# A minibinder on an MmcQ/YjbR family protein

The surface covered by the binder combined hydrophobic strand residues with loops bearing aromatic, polar and charged side chains. It belonged to an MmcQ/YjbR family DNA-binding protein from Bacteroidota, possibly one domain of a larger chain, and the binder was a helical protein of 94 residues.

Target: MDIEQVRDCALALPGAYECFPFGKFPHAADVWVVKVEGKMFLMCDLADLPLRVDLKAGEQALFRMQQYRAVEKGFVNGWCCVLLEGDVPGQVLRGWLEDSYRRVLRGLPRRLREKYTLEE

Starting binder: MKEEFSLDTLKKRLMRFIMKLLDEFGDDEEIYEMLEEVETADPDTLIKIVKRFIKVVKRKSDDDAGKKFMEDSDNINYLMELIAQVKKLKKKEE

The predicted pose of the binder on its target:
């Protein structure tokens, strides 16, 4: 999959929206992020060629790195970084994109946290 | 590792770590300031920023994402490797 196909898949997910949250920093100006409920599930530095995408993988991060040469550890624990021009098939990457989205939704303490922040 | 990292690449890697933490903590002024400092850092300053980042995350590690971040030895190892790569870059400049 190329980055435009990744974008189309990501934005098709309910409540997903894209942004450039660090647009004023020269070294991060092209960091493209897709979020749901205020949390990122997809990140790509569009200026860092060849293009890579970071996805939340939880416990699967290590297994994905072992299965594919194009996969390395993401920028924090529980994320993986995927080279788009590598050995990961598009169907697999789409599944990982959808999995990252679901993991972010499952991990949100949004109800309690939002009530705590909004009501106080 | 066969990769040689430029200062620019090391800055980008550090900024990615910091950006994720801002997502977890929200708009944290102290963490945000570190992004500004990375943009103009020389190698010595970049090492200091990484060390300060670790200290800031430790201070914020009560029952939040900072605690989970610091409890994972892979995250600390990644930051230590980043410091080591900056030090290698300095020695090539000497």
């Amino acid at each position: 999959m190329d980055i435009e196909q990744v974008r189309d898949c990501a934005l098709a997910l309910p409540g997903a929206y894209e942004c450039f949250p660090f647009g004023k920093f020269p070294h991060a100006a092209d960091v493209w992020v897709v979020k749901v409920e205020g949390k990122m599930f997809l990140m790509c530095d569009l200026a860092d060629l060849p293009l890579r995408v970071d996805l939340k993988a939880g416990e699967q991060a290590l297994f994905r790195m072992q299965q594919y040469r194009a996969v390395e550890k993401g920028f924090v624990n529980g994320w993986c970084c995927v080279l788009l021009e590598g050995d990961v098939p598009g169907q697999v990457l789409r599944g990982w994109l959808e999995d990252s989205y679901r993991r972010v939704l499952r991990g949100l303490p949004r109800r309690l946290r939002e009530k705590y922040t909004l009501e106080e | 590792m066969k990769e040689e990292f430029s200062l620019d690449t090391l800055k980008k890697r550090l900024m990615r770590f910091i950006m994720k933490l801002l997502d977890e903590f929200g708009d944290d002024e102290e963490i945000y300031e570190m992004l500004e400092e990375v943009e103009t850092a020389d190698p010595d300053t970049l090492i200091k920023i990484v060390k300060r980042f670790i200290k800031v995350v430790k201070r914020k590690s009560d029952d939040d994402a900072g605690k989970k971040f610091m409890e994972d030895s892979d995250n600390i190892n990644y930051l230590m490797e980043l410091i080591a790569q900056v030090k290698k870059l300095k020695k090539k400049e000497e």

All structures and binding outcomes here were computational predictions, and none was measured. Each mutant was made from, and compared with, the best design so far. Mutated residues are always the binder's, and the residues they touch are the target's.

## Around the target's Phe22 and the neighboring strands

The first mutant had isoleucine in place of Met19, which packed against Phe22, Ala28 and Val31, and alanine in place of Tyr32, which touched Phe25 and hydrogen-bonded to Lys24. The pair was computed to be unfavorable. No reliable binding arrangement emerged; losing the tyrosine ring may have mattered, but neither mutation was isolated.

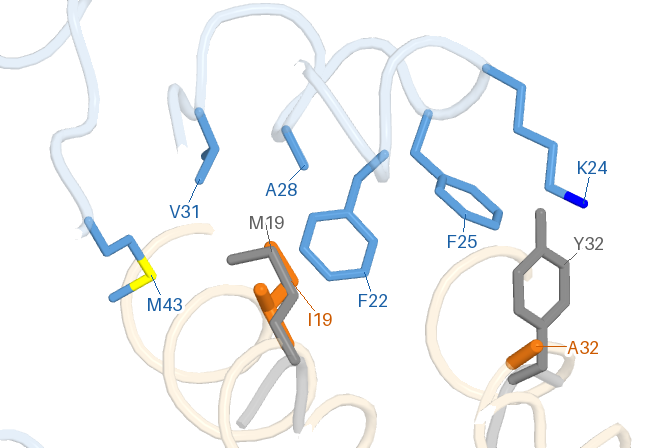
Isoleucine at 19 and alanine at 32 near target Phe22, Lys24 and Phe25, with old side chains gray, new ones orange and target residues blue. Throughout, dashed lines are the polar contacts of just the one model drawn; only those that persist from model to model count as bonds in the text.

Next came threonine in place of Glu39, which lay against Phe25 and Pro26 and hydrogen-bonded to the side chain and backbone of His27. With it came isoleucine in place of Asn75, a hydrogen-bond partner of the Asn77 backbone. Computed binding went down, and the binder could not be placed with confidence. Threonine may be too short for the first role, and isoleucine's side chain cannot hydrogen-bond.

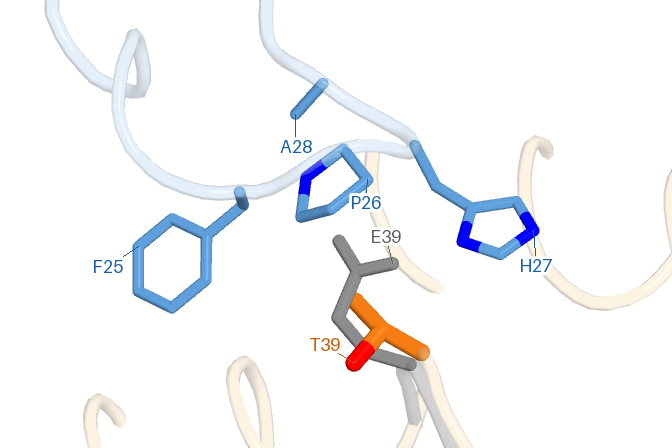
Threonine at 39, overlaid on the earlier pose beside target Phe25, Pro26 and His27.

Isoleucine in place of Met19 was then paired with isoleucine in place of Lys20, which rested on Phe75, Val76 and Trp79. The modelled interface improved, and both mutations were carried forward. Ile19 touched Phe22 and Met40, while Ile20 kept the lysine's partners and added Met40 and Met43. This greasy patch probably suited branched hydrocarbon better than a charged side chain.

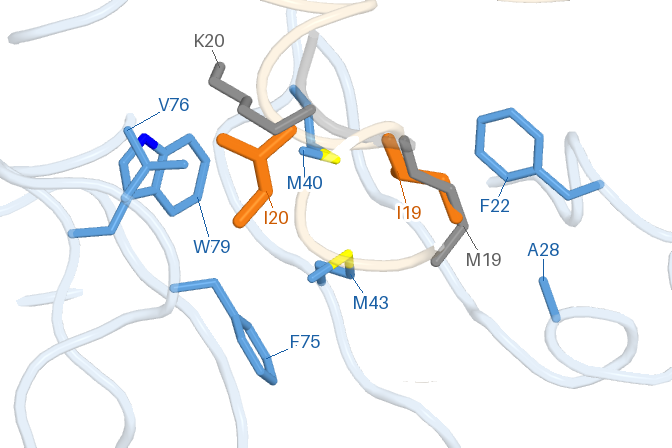
Isoleucines at 19 and 20 among target Phe22, Met40, Met43, Phe75, Val76 and Trp79.

Another mutant put glutamine in place of Ile19, the neighbor of Phe22 and Met40, and valine in place of Gly26, a loop residue that grazed Lys39. It underperformed in silico and gave no dependable pose. An amide may have been poorly suited to the hydrophobic patch, or valine may have strained the binder's loop.

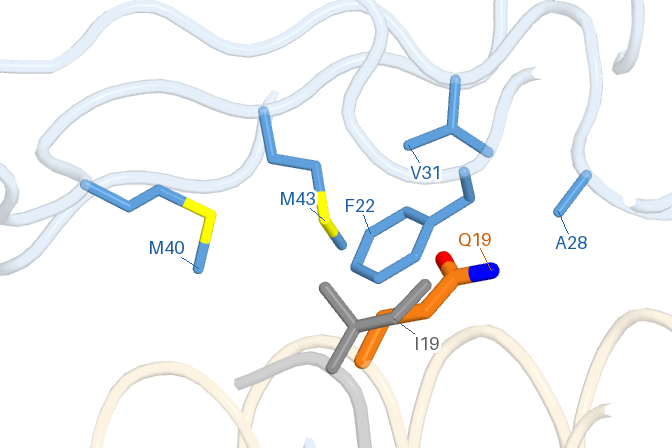
Glutamine at 19 beside target Phe22, Val31 and Met40.

Methionine in place of Ile19, again at the contact with Phe22 and Met40, was combined with tyrosine in place of Leu21, which touched Val76. Computed binding was essentially unchanged, so Ile19 and Leu21 stayed. Met19 reached Phe22 and Ala28, and Tyr21 only brushed Val76. Position 19 appeared to accept either hydrophobic side chain.

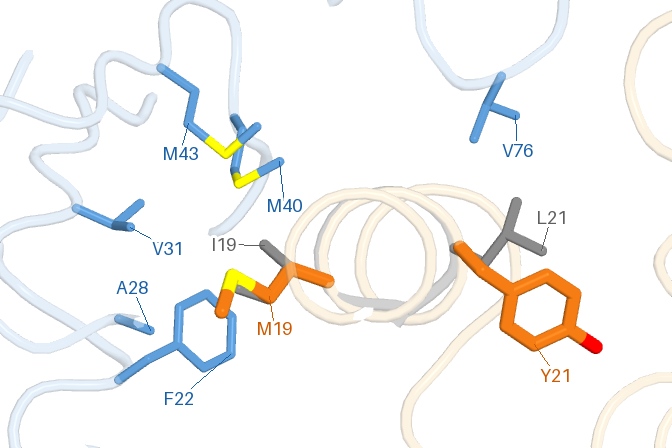
Methionine at 19 and tyrosine at 21 with target Phe22, Ala28, Met40 and Val76.

Isoleucine in place of Val38, which had no lasting target contact, accompanied phenylalanine in place of Tyr78, which packed against Phe75. The calculation favored this mutant, and it became the best design so far. Phe78 still met Phe75 and Ile38 stayed off the interface, while the binder's Met15 gained Phe22 and Ala28 and its Arg16 gained Val31. Subtle repacking may have helped, but the contacts did not single out either mutation.

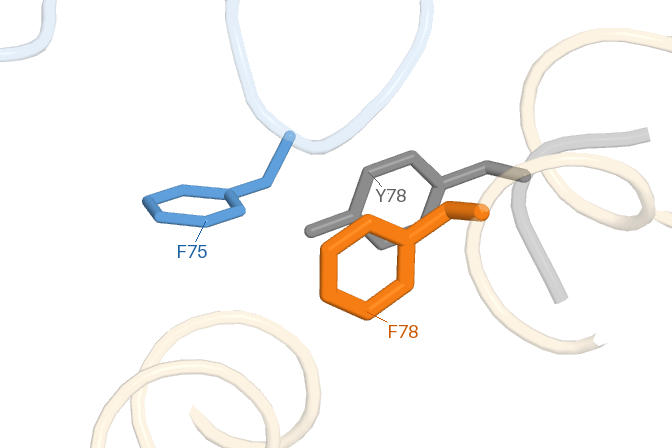
Phenylalanine at 78 next to target Phe75.

## The target's His27 loop and Lys39 edge

Threonine in place of Met15, which spanned Phe22, Phe25, His27 and Ala28, was tested with proline in place of Glu39, the hydrogen-bond partner of His27. The modelled interface deteriorated sharply. Each new residue touched only His27, and the binder's Asp8 lost its hydrogen bond to that histidine. The hold on this loop seemed to have loosened from both helices.

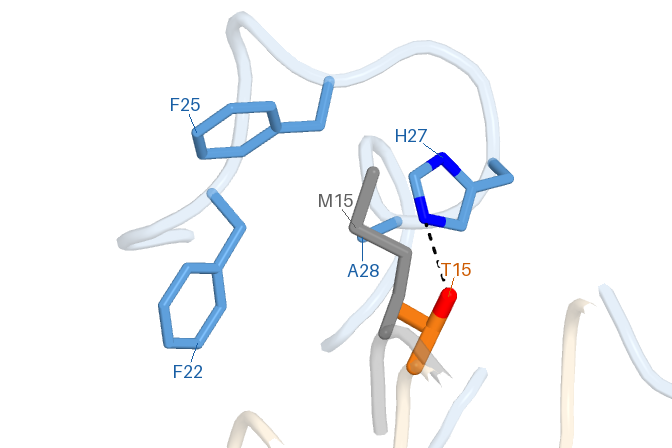
Threonine at 15 facing target Phe22, Phe25, His27 and Ala28.

A single mutation placed asparagine in place of Asp23, which packed against Lys39 and Met40 and formed hydrogen bonds involving the backbone with both. It was disfavored by the calculation. Asn23 retained Met40 but lost Lys39, and the binder's Met15 and Ile18 slipped off Phe22. A negative charge plausibly suited this edge, with the target's Lys35 and Lys39 nearby.

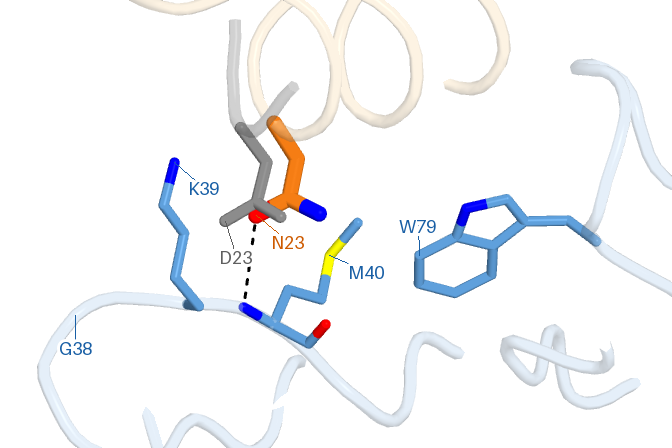
Asparagine at 23 beside target Gly38, Lys39 and Met40.

Proline in place of Glu39, the residue lying along Phe25, Pro26 and His27, was also tried alone. Computed binding fell steeply. Pro39 touched His27 without hydrogen bonds, and the binder's Asp8, Lys11 and Lys12 lost their contacts with it. This mutation was therefore enough for a large predicted loss, probably because proline lacks glutamate's reach and carboxylate and can distort a helix.

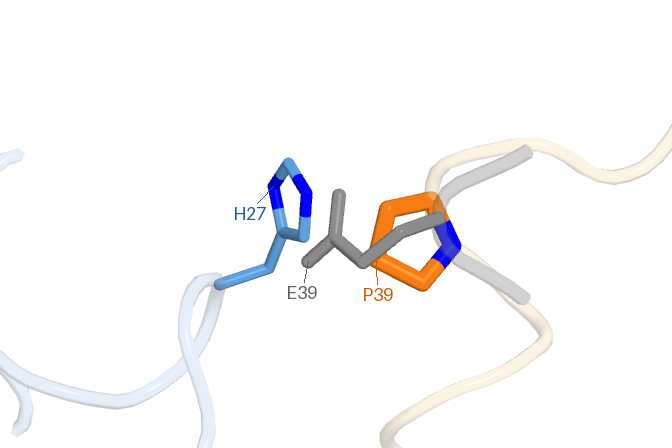
Proline at 39 near target His27, with the old binder overlaid on the new pose.

Asparagine in place of Asp23, at Lys39 and Met40, was next joined by alanine in place of Arg52, which made no persistent target contact. This mutant underperformed in silico. Ala52 remained off the interface and Asn23 kept the aspartate's contacts, although the binder's Met15 lost Phe22 and Ala28. The missing charge was a likelier explanation than any missing local contact.

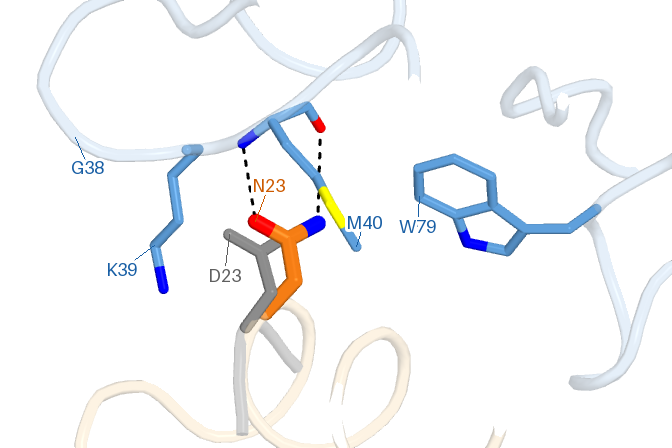
Asparagine at 23 with target Lys39, Met40 and Trp79.

## The target's loop from Lys73 to Asn77

One mutant carried only tyrosine in place of Asp74, which formed a salt bridge with Lys73. The modelled interface improved greatly, and the mutation was kept. Tyr74 packed against Lys73, Gly74, Val76 and Asn77 and hydrogen-bonded to the backbone of the target's Gly74. A broad ring with a polar tip apparently gained more along this loop than an exposed ion pair had supplied.

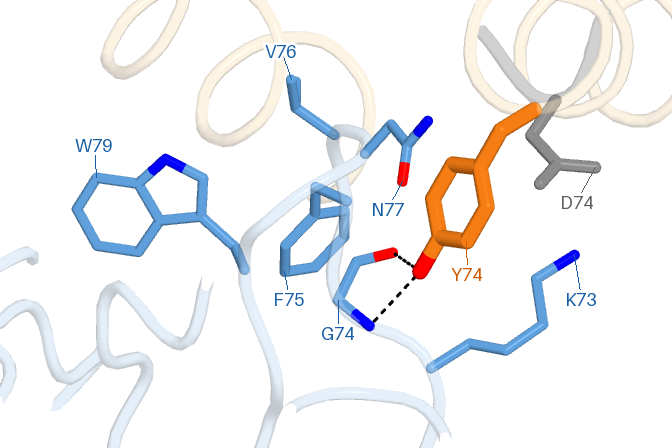
Tyrosine at 74 alongside target Lys73, Gly74, Val76 and Asn77.

## The central patch and its polar rim

Threonine in place of Met15, which now touched Phe22, His27 and Ala28, was combined with asparagine in place of Asp23, beside Lys39 and Met40. The result was computed to be unfavorable. Asn23 preserved the local contacts, but Thr15 merely skimmed His27 and Ala28. Threonine was probably too short to fill the space, though asparagine alone had already lowered computed binding.

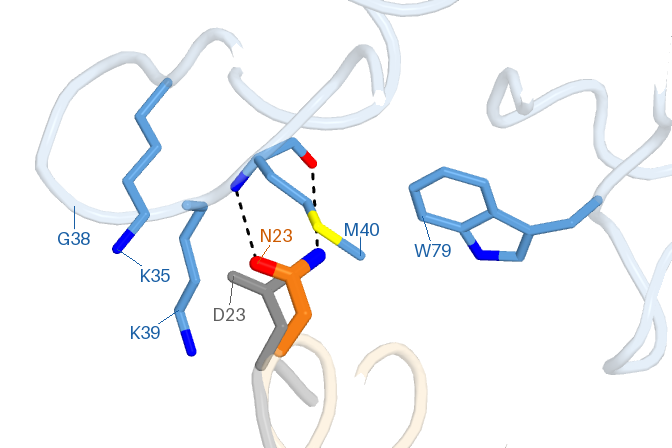
Asparagine at 23 near target Lys35, Lys39 and Met40.

Histidine in place of Arg16 altered a residue that packed against Val31, Met43 and Phe75 and formed salt bridges with Asp45 and Asp48. It came with asparagine in place of Asp23, the partner of Lys39 and Met40. The modelled interface scarcely changed in quality, and neither mutation was adopted. His16 kept Met43 and Phe75 and hydrogen-bonded to Asp45, Asn23 kept its hydrogen bonds, and the binder's Lys12 paired with Asp48. That new salt bridge may have compensated, but the contacts left it unclear why asparagine carried no net cost here.

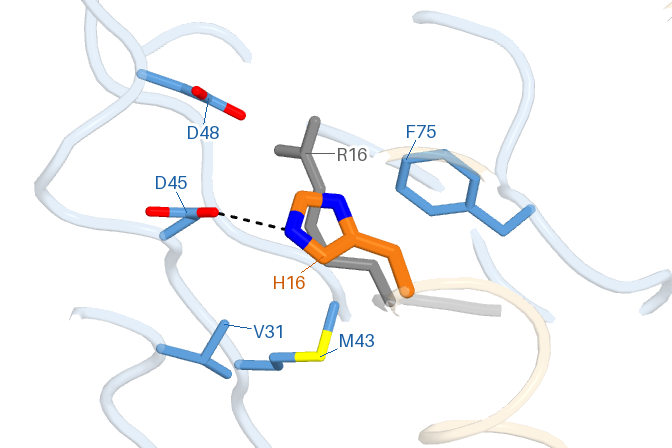
Histidine at 16 among target Met43, Asp45, Asp48 and Phe75.

Leucine in place of Lys11, which leaned on His27, was paired with isoleucine in place of Phe78, which packed against Phe75. The calculation strongly disfavored the mutant. Leu11 still touched His27, whereas Ile78 met Lys73 instead of Phe75, and the binder's Met15 and Ile18 lost Phe22. Loss of the aromatic pairing was a plausible cause, although leucine could have contributed.

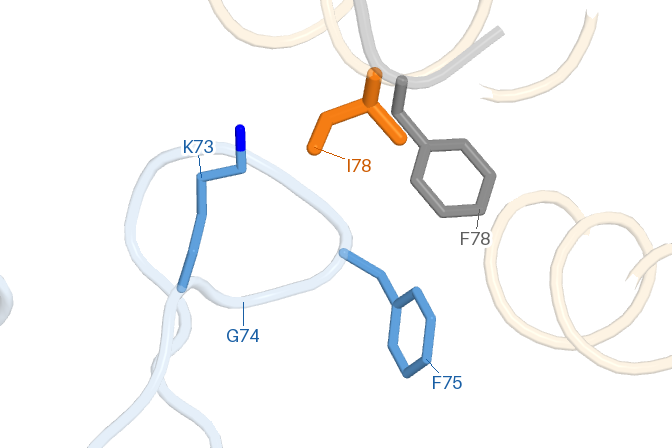
Isoleucine at 78 near target Lys73, Gly74 and Phe75.

Asparagine in place of Lys11, at His27, was tested with tyrosine in place of Arg16, the partner of Val31, Met43, Phe75, Asp45 and Asp48. Computed binding went down. Asn11 made no stable contact, and the binder's Asp8 lost its hydrogen bond to His27. Tyr16 lost Val31 but hydrogen-bonded to both aspartates. Since the histidine mutant had managed without arginine's salt bridges, tyrosine's bulk or the looser hold on His27 may have mattered more.

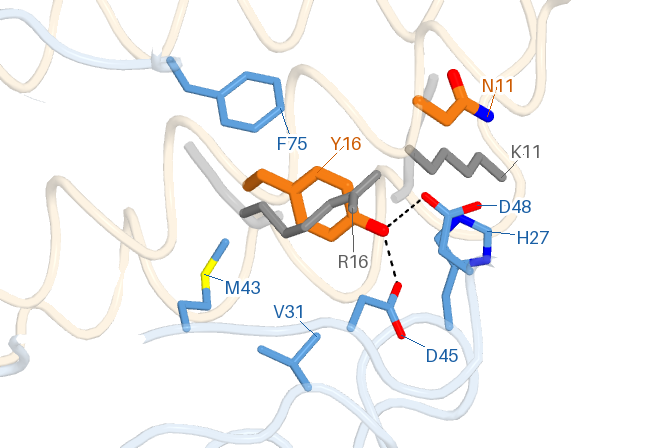
Tyrosine at 16 and asparagine at 11 with target His27, Asp45, Asp48 and Phe75.

Asparagine in place of Asp23, at Lys39 and Met40, was combined with proline in place of Glu39, along Phe25, Pro26 and His27. The mutant underperformed badly in silico. Asn23 kept only Met40, and Pro39 only touched His27, without hydrogen bonds. Proline's effect on its own suggested that it caused much of the decline.

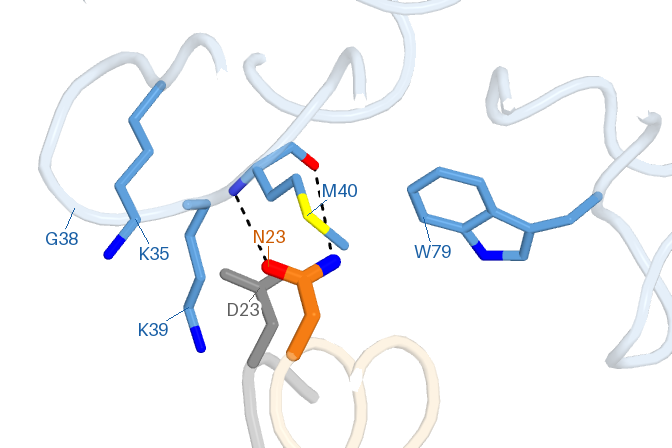
Asparagine at 23 adjoining target Lys35, Gly38, Lys39 and Met40.

## The whole interface

The best design overall was the mutant that introduced Tyr74, and it also carried Ile19, Ile20, Ile38 and Phe78. It far outperformed the starting binder in silico, with a confidently predicted interface.

Final binder: MKEEFSLDTLKKRLMRFIIILLDEFGDDEEIYEMLEEIETADPDTLIKIVKRFIKVVKRKSDDDAGKKFMEDSYNINFLMELIAQVKKLKKKEE

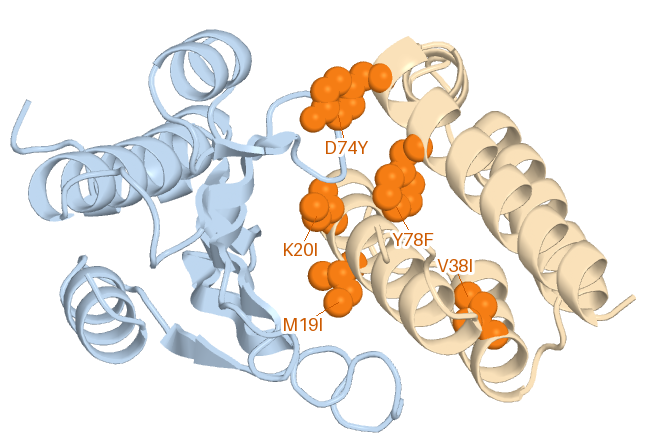
The final complex, with the target pale blue, the binder pale orange and side chains that differ from the start as orange spheres.

The predictions favored hydrophobic side chains at binder positions 15, 19 and 20, covering the target's Phe22, Met40, Met43, Val76 and Trp79. They also favored an aromatic ring at 78 against the target's Phe75, although the evidence for all these positions came from paired mutations. The clearest single gain was tyrosine at 74, lying along the target's Lys73 to Asn77 loop.

At the rim, the predictions favored the binder's Glu39 hydrogen-bonded to the target's His27 and, less consistently, its Asp23 beside the target's Lys39. Arginine at 16 suited the target's Asp45 and Asp48, with histidine a possible alternative. Proline at 39 was the clearest thing to avoid. Mutants with threonine at 15, glutamine at 19, alanine at 32, isoleucine at 78 or a replacement for Lys11 were also disfavored, though each included a second mutation.